A binder to this site has to deal with charged and nonpolar chemistry side by side: the helices expose glutamates and arginines, which are costly to bury without partners, among leucines and a tryptophan. The target is a helix-turn-helix conjugative transposon-like domain-containing protein from the Terrabacteria group, and the binder is an antibody Fv.

Target: MDGQEKLLDYETIKAAVAGERWATEKVLAHYADYINELSTVEIRQANGKKKKVIDEDIRQRISLKLLEALPSFPLEQR

Starting design: VH: EVQLVESGAEVKKPGASVKVSCKASGYTFTFAYMTWVRQAPGQGLEWMGWILVLASKPNYAQRLQGRVTMTTDTSTSTAYMELRSLRSDDTAVYYCARDPVKISSDSDDRFAPWGQGTLVTVSS VL: DIQMTQSPSSLSASVGDRVTITCRASQSVSDSLNWYQQKPGKAPKLLISAASSLQSGVPSRFSGSGSGTDFTLTISSLQPDDFATYYCQQERKTPETFGQGTKLEIK

Computed backbone of the complex, before any changes:
């Protein structure tokens, strides 16, 4: 398998641009690991150790930016 | 605790408009669909539409196009549904429901929570 | 619009019975199908999402099955708290239509 971004088909992107919920969720699921990685921050615990956690506000903002970028995807792939 | 609290019951005459509010607390308001569903007395559930809060882009049932407007105010965590040119068959309980945008398969529930419902009665 | 047709429209059953409610879509909705329970004067409560995924806090006697156009909600051993009206809803294509409901009454 040559990476997840090559599995997201034209029908799904078109439906997500049209706002269909199933397609929106499929796009976000396709990029979930990437979104979560970009949303991970370090916090300092009381014992002085650092811990990586997902910042939910960052995750939501990145996810929204991805959805806002969908209309710029080339939809005339035929 | 996650809550959706709707505005109080309303009585309207045919031709008027109604604007129902749905205030959210106990969760992040912004990354969710706010869905509106109505139920006429003794009848089933009718999907009216939803709005994706951050994007301010609504999707309405076709039979309501031109009469309905769904908006949000993120500063007050409140969603609004306005129905214009009311008819007697618009008499119903109007529900709002939060539907989070899923990024992964988590514990978030679909259509949970729901508001308590707002009775709108349209009569002459 | 995708039409959702439930069967039966009403059903009488006794505590302990196995109850089956069906939902048929006018075109394929894949597994994008929810089941709700509603009691008088209350908002609907989501029981099952994605045709078969039991929501947290919902008793395990509830189950869902099916895909495409034919879906089933099953209550394996009916309890007094289960007398309510049940709705299916598709989420494949807007408008995200509901079935007409199935009223489950005590026999």
């Amino acid at each position: 398998m040559d990476g997840q971004e090559k599995l997201l088909d034209y029908e799904t992107i078109k439906a997500a641009v049209a706002g269909e919920r199933w397609a929106t969720e499929k796009v976000l699921a396709h990029y979930a690991d990437y979104i979560n990685e970009l949303s991970t921050v370090e916090i300092r615990q009381a014992n002085g150790k650092k811990k990586k956690v997902i910042d939910e506000d960052i995750r939501q903002r990145i996810s929204l930016k991805l959805l806002e970028a969908l209309p710029s995807f080339p939809l005339e792939q035929r | 605790e996650v809550q959706l609290v709707e505005s109080g019951a309303e009585v309207k005459k045919p031709g008027a408009s109604v604007k129902v509010s749905c205030k959210a607390s106990g969760y992040t308001f912004t990354f969710a669909y706010m869905t509106w569903v109505r139920q006429a007395p003794g009848q089933g559930l009718e999907w009216m539409g939803w709005i994706l809060v951050l994007a301010s882009k609504p999707n309405y049932a076709q039979r309501l196009q031109g009469r309905v407007t769904m908006t949000t105010d993120t500063s007050t965590s409140t969603a609004y549904m306005e129905l214009r040119s009311l008819r007697s068959d618009d008499t119903a309980v109007y529900y709002c429901a939060r539907d989070p945008v899923k990024i992964s398969s988590d514990s978030d529930d679909r259509f949970a929570p729901w508001g308590q419902g707002t009775l709108v009665t349209v009569s002459s | 619009d995708i039409q959702m047709t439930q069967s039966p429209s009403s059903l009488s059953a006794s505590v302990g019975d196995r109850v089956t409610i069906t939902c048929r879509a006018s075109q394929s909705v894949s597994d994008s199908l929810n089941w709700y329970q509603q009691k008088p004067g209350k908002a609907p409560k989501l029981l099952i999402s994605a045709a078969s995924s039991l929501q947290s806090g919902v008793p395990s006697r509830f189950s869902g099955s099916g895909s495409g156009t034919d879906f089933t909600l099953t209550i394996s051993s009916l309890q007094p708290d289960d007398f309510a009206t049940y709705y299916c809803q598709q989420e494949r294509k807007t408008p995200e239509t509901f079935g007409q409901g199935t009223k489950l009454e005590i026999k």

All structures and outcomes here are computed rather than measured, with each substitution judged by its predicted effect on the interface. Numbering is sequential along each chain.

The first variant combines heavy-chain W50Q with light-chain T94H and is predicted to bind more weakly. In the starting design, the tryptophan lies against target G19 and the threonine hydrogen-bonds to target E20. The variant cannot be placed reliably, so its contacts are unknown and either substitution could be responsible.

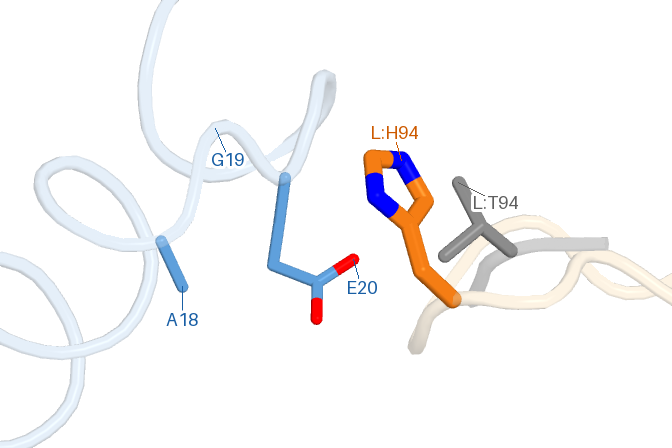
Light-chain T94H beside target A18, G19 and E20, with the old side chain gray, the new one orange and target residues blue. Dashes in these pictures mark polar contacts in a single prediction; only those that persist from model to model count as bonds in the text.

Light-chain R92I has a negative predicted effect. The arginine rests against target W22 and makes a backbone hydrogen bond to it. No dependable model of the new complex emerges, but a short, branched isoleucine plausibly cannot cover an indole as a long arginine can.

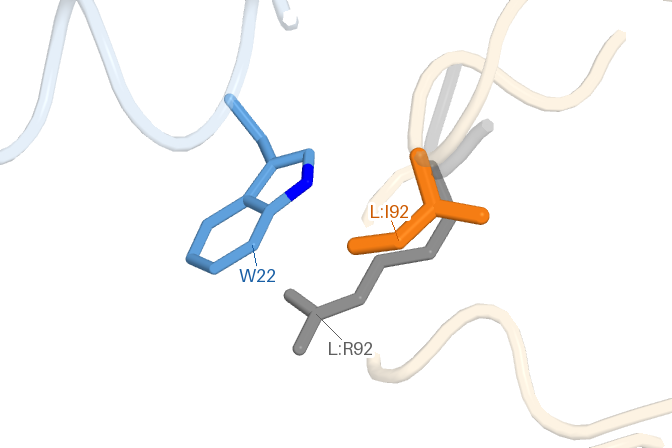
Light-chain R92I with target W22.

Pairing light-chain E91Q with T94Y leaves predicted binding about the same. The glutamine stays against target R21 without the salt bridge, and the tyrosine contacts target E20 without threonine's hydrogen bonds. Heavy-chain R110 also stops crowding the like charge of R21, which may offset those losses. The starting sequence remains the working design.

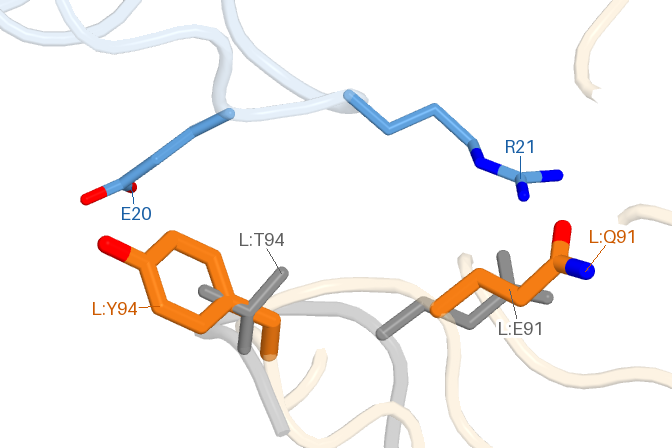
Light-chain E91Q and T94Y with target E20 and R21.

With heavy-chain T28L and K57V, the antibody is expected to be a weaker binder. The threonine has no consistent target contact, and the lysine only grazes target V17. The variant has no trustworthy placement, and the old contacts do not explain why.

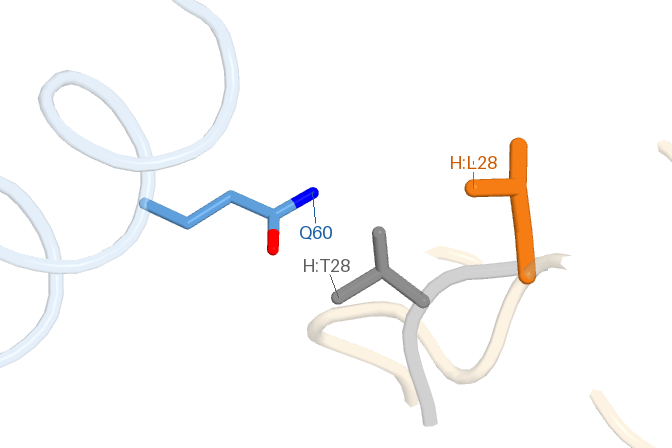
Heavy-chain T28L with target Q60.

Heavy-chain K102L is predicted to be roughly neutral and is not kept. The lysine lies against target E25, whereas leucine finds no lasting partner. Elsewhere, gains and losses may cancel: heavy-chain T30 picks up a hydrogen bond to target Q60, for example, while light-chain T94 loses one to target E20.

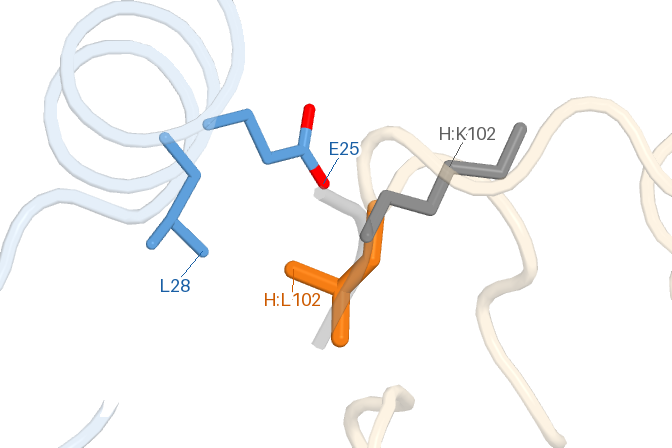
Heavy-chain K102L with target E25 and L28.

Light-chain E91M makes little difference to predicted binding, so the working design stays unchanged. The salt bridge to target R21 gives way to a glancing contact. Together with the glutamine variant, this suggests that the bridge is dispensable, perhaps because heavy-chain D99 and light-chain E96 already pair with that arginine.

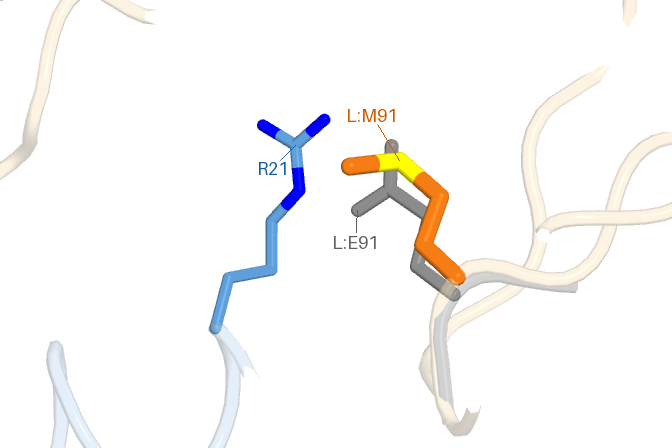
Light-chain E91M with target R21.

Heavy-chain V101L together with light-chain T94S is predicted to strengthen binding. Valine scarcely reaches target L28, while the longer leucine settles against both L28 and E25. The serine keeps the backbone hydrogen bond to target E20 but loses threonine's other one. Heavy-chain L54 also gains contact with target Q60 and S63, and heavy-chain T30 bonds to Q60. Better nonpolar contact from the new leucine is an appealing explanation, although neither substitution is tested alone. Both enter the working design.

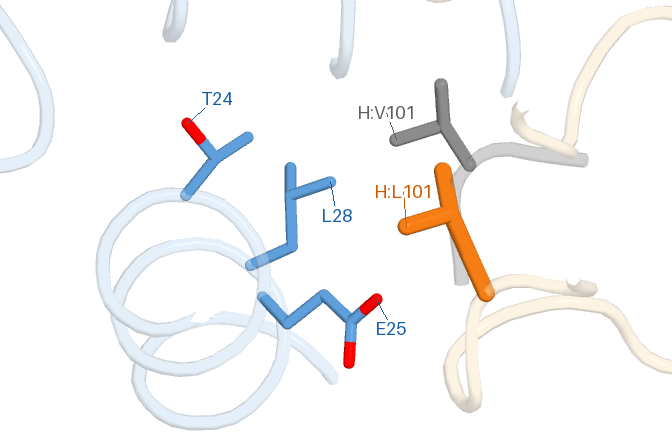
Heavy-chain V101L with target T24, E25 and L28.

The predicted effect of heavy-chain F31I plus L54I is negative. Phenylalanine spreads across target R59, Q60 and S63, but its replacement only skims E56 and R59. At heavy-chain position 54, isoleucine retains target Q60 and L64 and loses S63. Both positions stay hydrophobic, so shape is the likely issue: side chains that branch near the backbone seem to cover less of this helix.

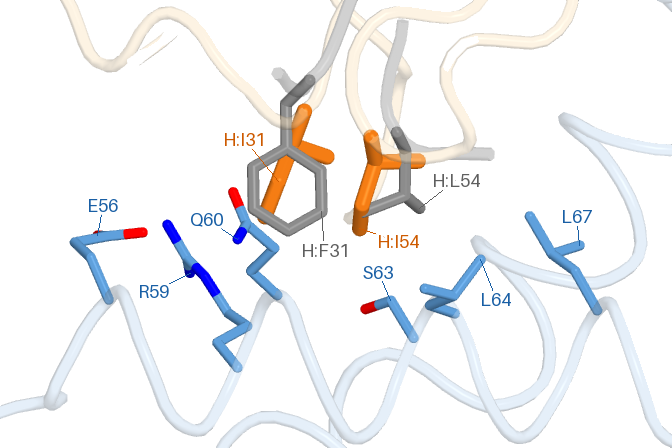
Heavy-chain F31I and L54I with target E56, R59, Q60, S63, L64 and L67.

Heavy-chain K102S is predicted to bind more tightly and is carried forward. In the working design the lysine no longer holds a steady contact, whereas serine forms both backbone and side-chain hydrogen bonds with target E25. A short hydroxyl-bearing residue apparently suits this glutamate better than an opposite charge on a long, flexible chain.

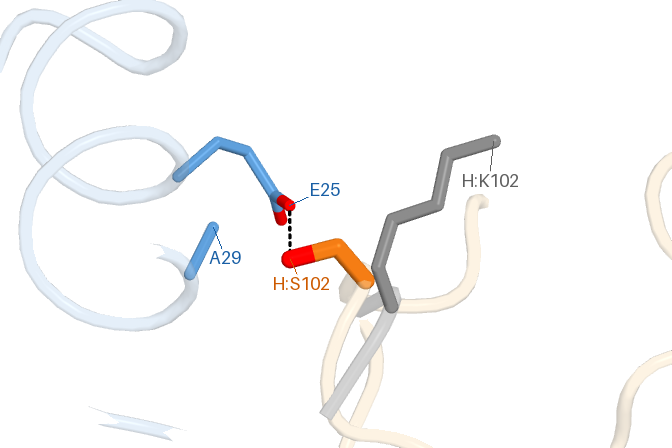
Heavy-chain K102S with target E25 and A29.

At the same position, heavy-chain S102L is predicted to weaken binding. The hydrogen bonds to target E25 disappear, leaving only a faint contact. Leucine has no side-chain donor, and its earlier tie with lysine supports the idea that serine's advantage comes from the bonds it makes, beyond simply removing a charge.

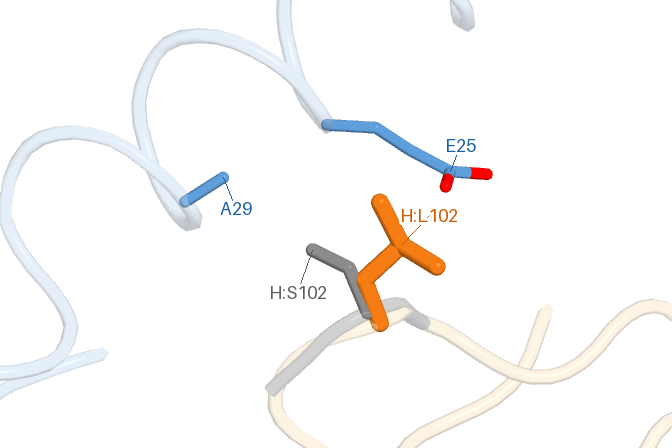
Heavy-chain S102L with target E25 and A29.

The light-chain E91F variant is expected to be a stronger binder. By now the glutamate hardly reaches target R21, while phenylalanine lies against both R21 and W22. Nearby, light-chain R92 gains a salt bridge to target E11, light-chain S94 adds a hydrogen bond to E20, and light-chain E96 sits against R21. Since methionine and the glutamine-containing pair are neutral on the starting background, the benefit probably comes from the flat aromatic face, a good match for arginine and tryptophan. The phenylalanine is kept.

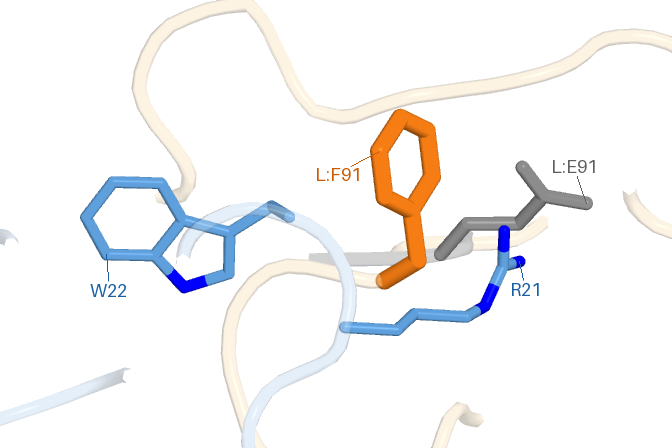
Light-chain E91F with target R21 and W22.

For heavy-chain I103T, the predicted effect is negative. Isoleucine nestles against target A32 and I35 and makes a backbone hydrogen bond to R59. Threonine loses these and contacts target L28 instead. It has similar branching but is smaller and polar, which likely makes it a poorer fit for this nonpolar patch.

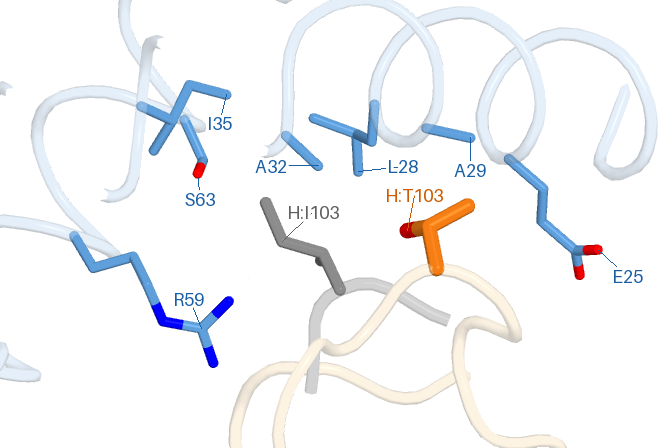
Heavy-chain I103T with target residues including L28, A32, I35 and R59.

Heavy-chain I103R with S105T is predicted to bind more weakly. The arginine gives up isoleucine's contacts and merely brushes target E25, and the threonine loses serine's slight contact with target E56 and R59. Heavy-chain S102 also loses its bonds to E25. This fits a nonpolar preference at heavy-chain position 103, though the second substitution may contribute.

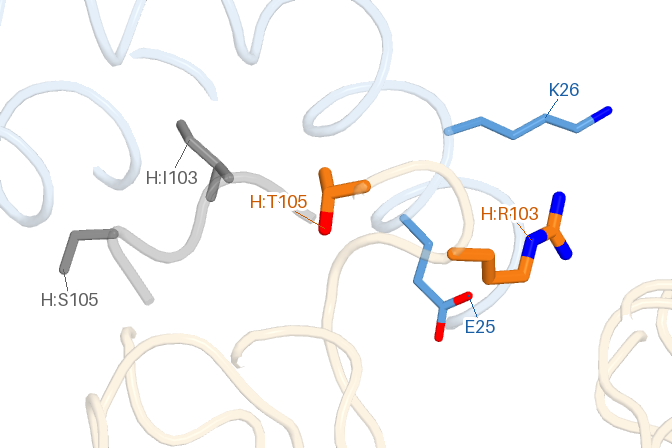
Heavy-chain I103R and S105T with target E25 and K26, the old binder superimposed on the new pose.

Combining heavy-chain Y33K and D99N gives what is expected to be a far weaker binder. The tyrosine lies against target R21 and T24 and hydrogen-bonds to T24, while the aspartate forms a salt bridge with R21. The variant has no reliable binding geometry. Adding a positive charge beside that arginine while removing a negative one is a plausible cause, but the two effects cannot be separated.

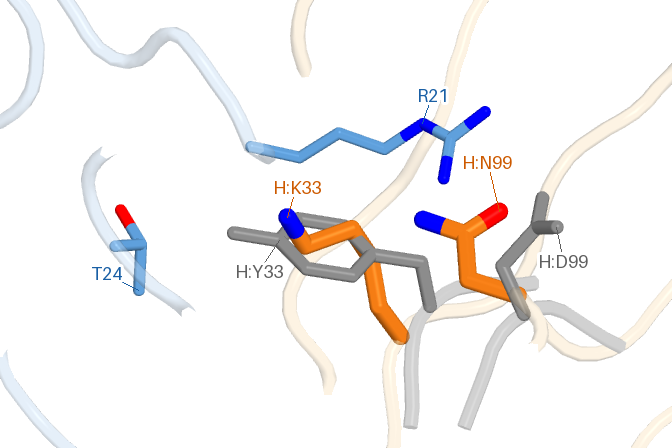
Heavy-chain Y33K and D99N with target R21 and T24, the variant superimposed on the earlier design's pose.

Heavy-chain T28E plus light-chain S94T has a positive predicted effect, and both join the working design. The glutamate gives a previously idle position a hydrogen bond to target Q60, despite sitting near the like charge of target E56. The restored threonine keeps serine's hydrogen bonds to target E20 and fits more snugly against it, presumably through its extra methyl group. Either substitution could supply the gain.

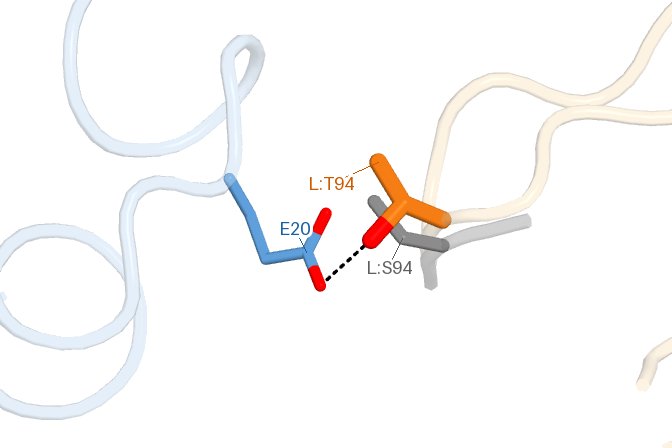
Light-chain S94T with target E20.

Heavy-chain A55Y is predicted to weaken binding sharply. Alanine only just meets target L64, and with tyrosine the complex cannot be modelled with confidence. The likely reason is that a large ring has no room here, so a light contact need not mean there is space to fill.

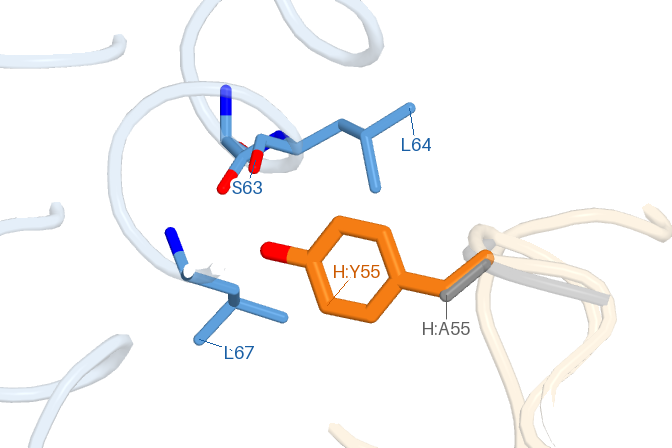
Heavy-chain A55Y with target S63, L64 and L67, the variant superimposed on the earlier design's pose.

A variant carrying heavy-chain D99Q and S104Y is expected to be a weaker binder. Glutamine reduces the salt bridge with target R21 to a hydrogen bond. The tyrosine leans on target R59, which serine only grazes, and bonds to target S63. However, heavy-chain Y33 loses its hydrogen bond to target T24, and heavy-chain I103 loses its backbone bond to R59. The new contacts apparently do not repay these losses.

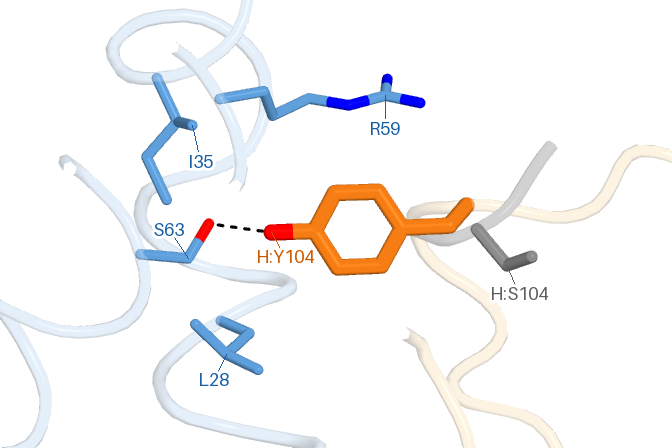
Heavy-chain S104Y with target L28, I35, R59 and S63.

The best design overall carries heavy-chain T28E, V101L and K102S and light-chain E91F, with light-chain position 94 back at threonine. Its interface is modelled confidently, and it is predicted to bind far more tightly than the start.

Final design: VH: EVQLVESGAEVKKPGASVKVSCKASGYEFTFAYMTWVRQAPGQGLEWMGWILVLASKPNYAQRLQGRVTMTTDTSTSTAYMELRSLRSDDTAVYYCARDPLSISSDSDDRFAPWGQGTLVTVSS VL: DIQMTQSPSSLSASVGDRVTITCRASQSVSDSLNWYQQKPGKAPKLLISAASSLQSGVPSRFSGSGSGTDFTLTISSLQPDDFATYYCQQFRKTPETFGQGTKLEIK

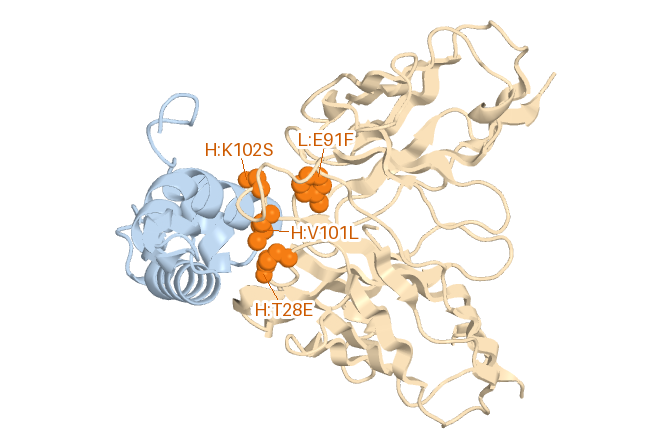
The whole final complex, with the target pale blue, the binder pale orange and side chains that differ from the start as orange spheres.

The predictions favor surrounding target R21 and W22 with both acids and aromatics: heavy-chain D99 and light-chain E96 for salt bridges, and heavy-chain Y33 and W50 and light-chain F91 for broad contact. Beside them, light-chain R92 lays its long side chain against W22, and a small hydroxyl residue at light-chain position 94 bonds to target E20. Along target E25 to I35, the preferred heavy-chain pattern is leucine at 101, a small hydrogen-bond donor at 102 and nonpolar isoleucine at 103. Around target Q60, the favored design uses heavy-chain F31 and L54 for coverage, with E28 and T30 adding hydrogen bonds. Several of these preferences rest only on paired substitutions or modelled contacts.

The predictions argue against bulk at heavy-chain position 55, polar or charged residues at heavy-chain position 103, and isoleucine in place of light-chain R92 or of heavy-chain F31 and L54 together. They also disfavor both combinations that remove the heavy-chain D99 charge, especially the one that puts a lysine next to target R21.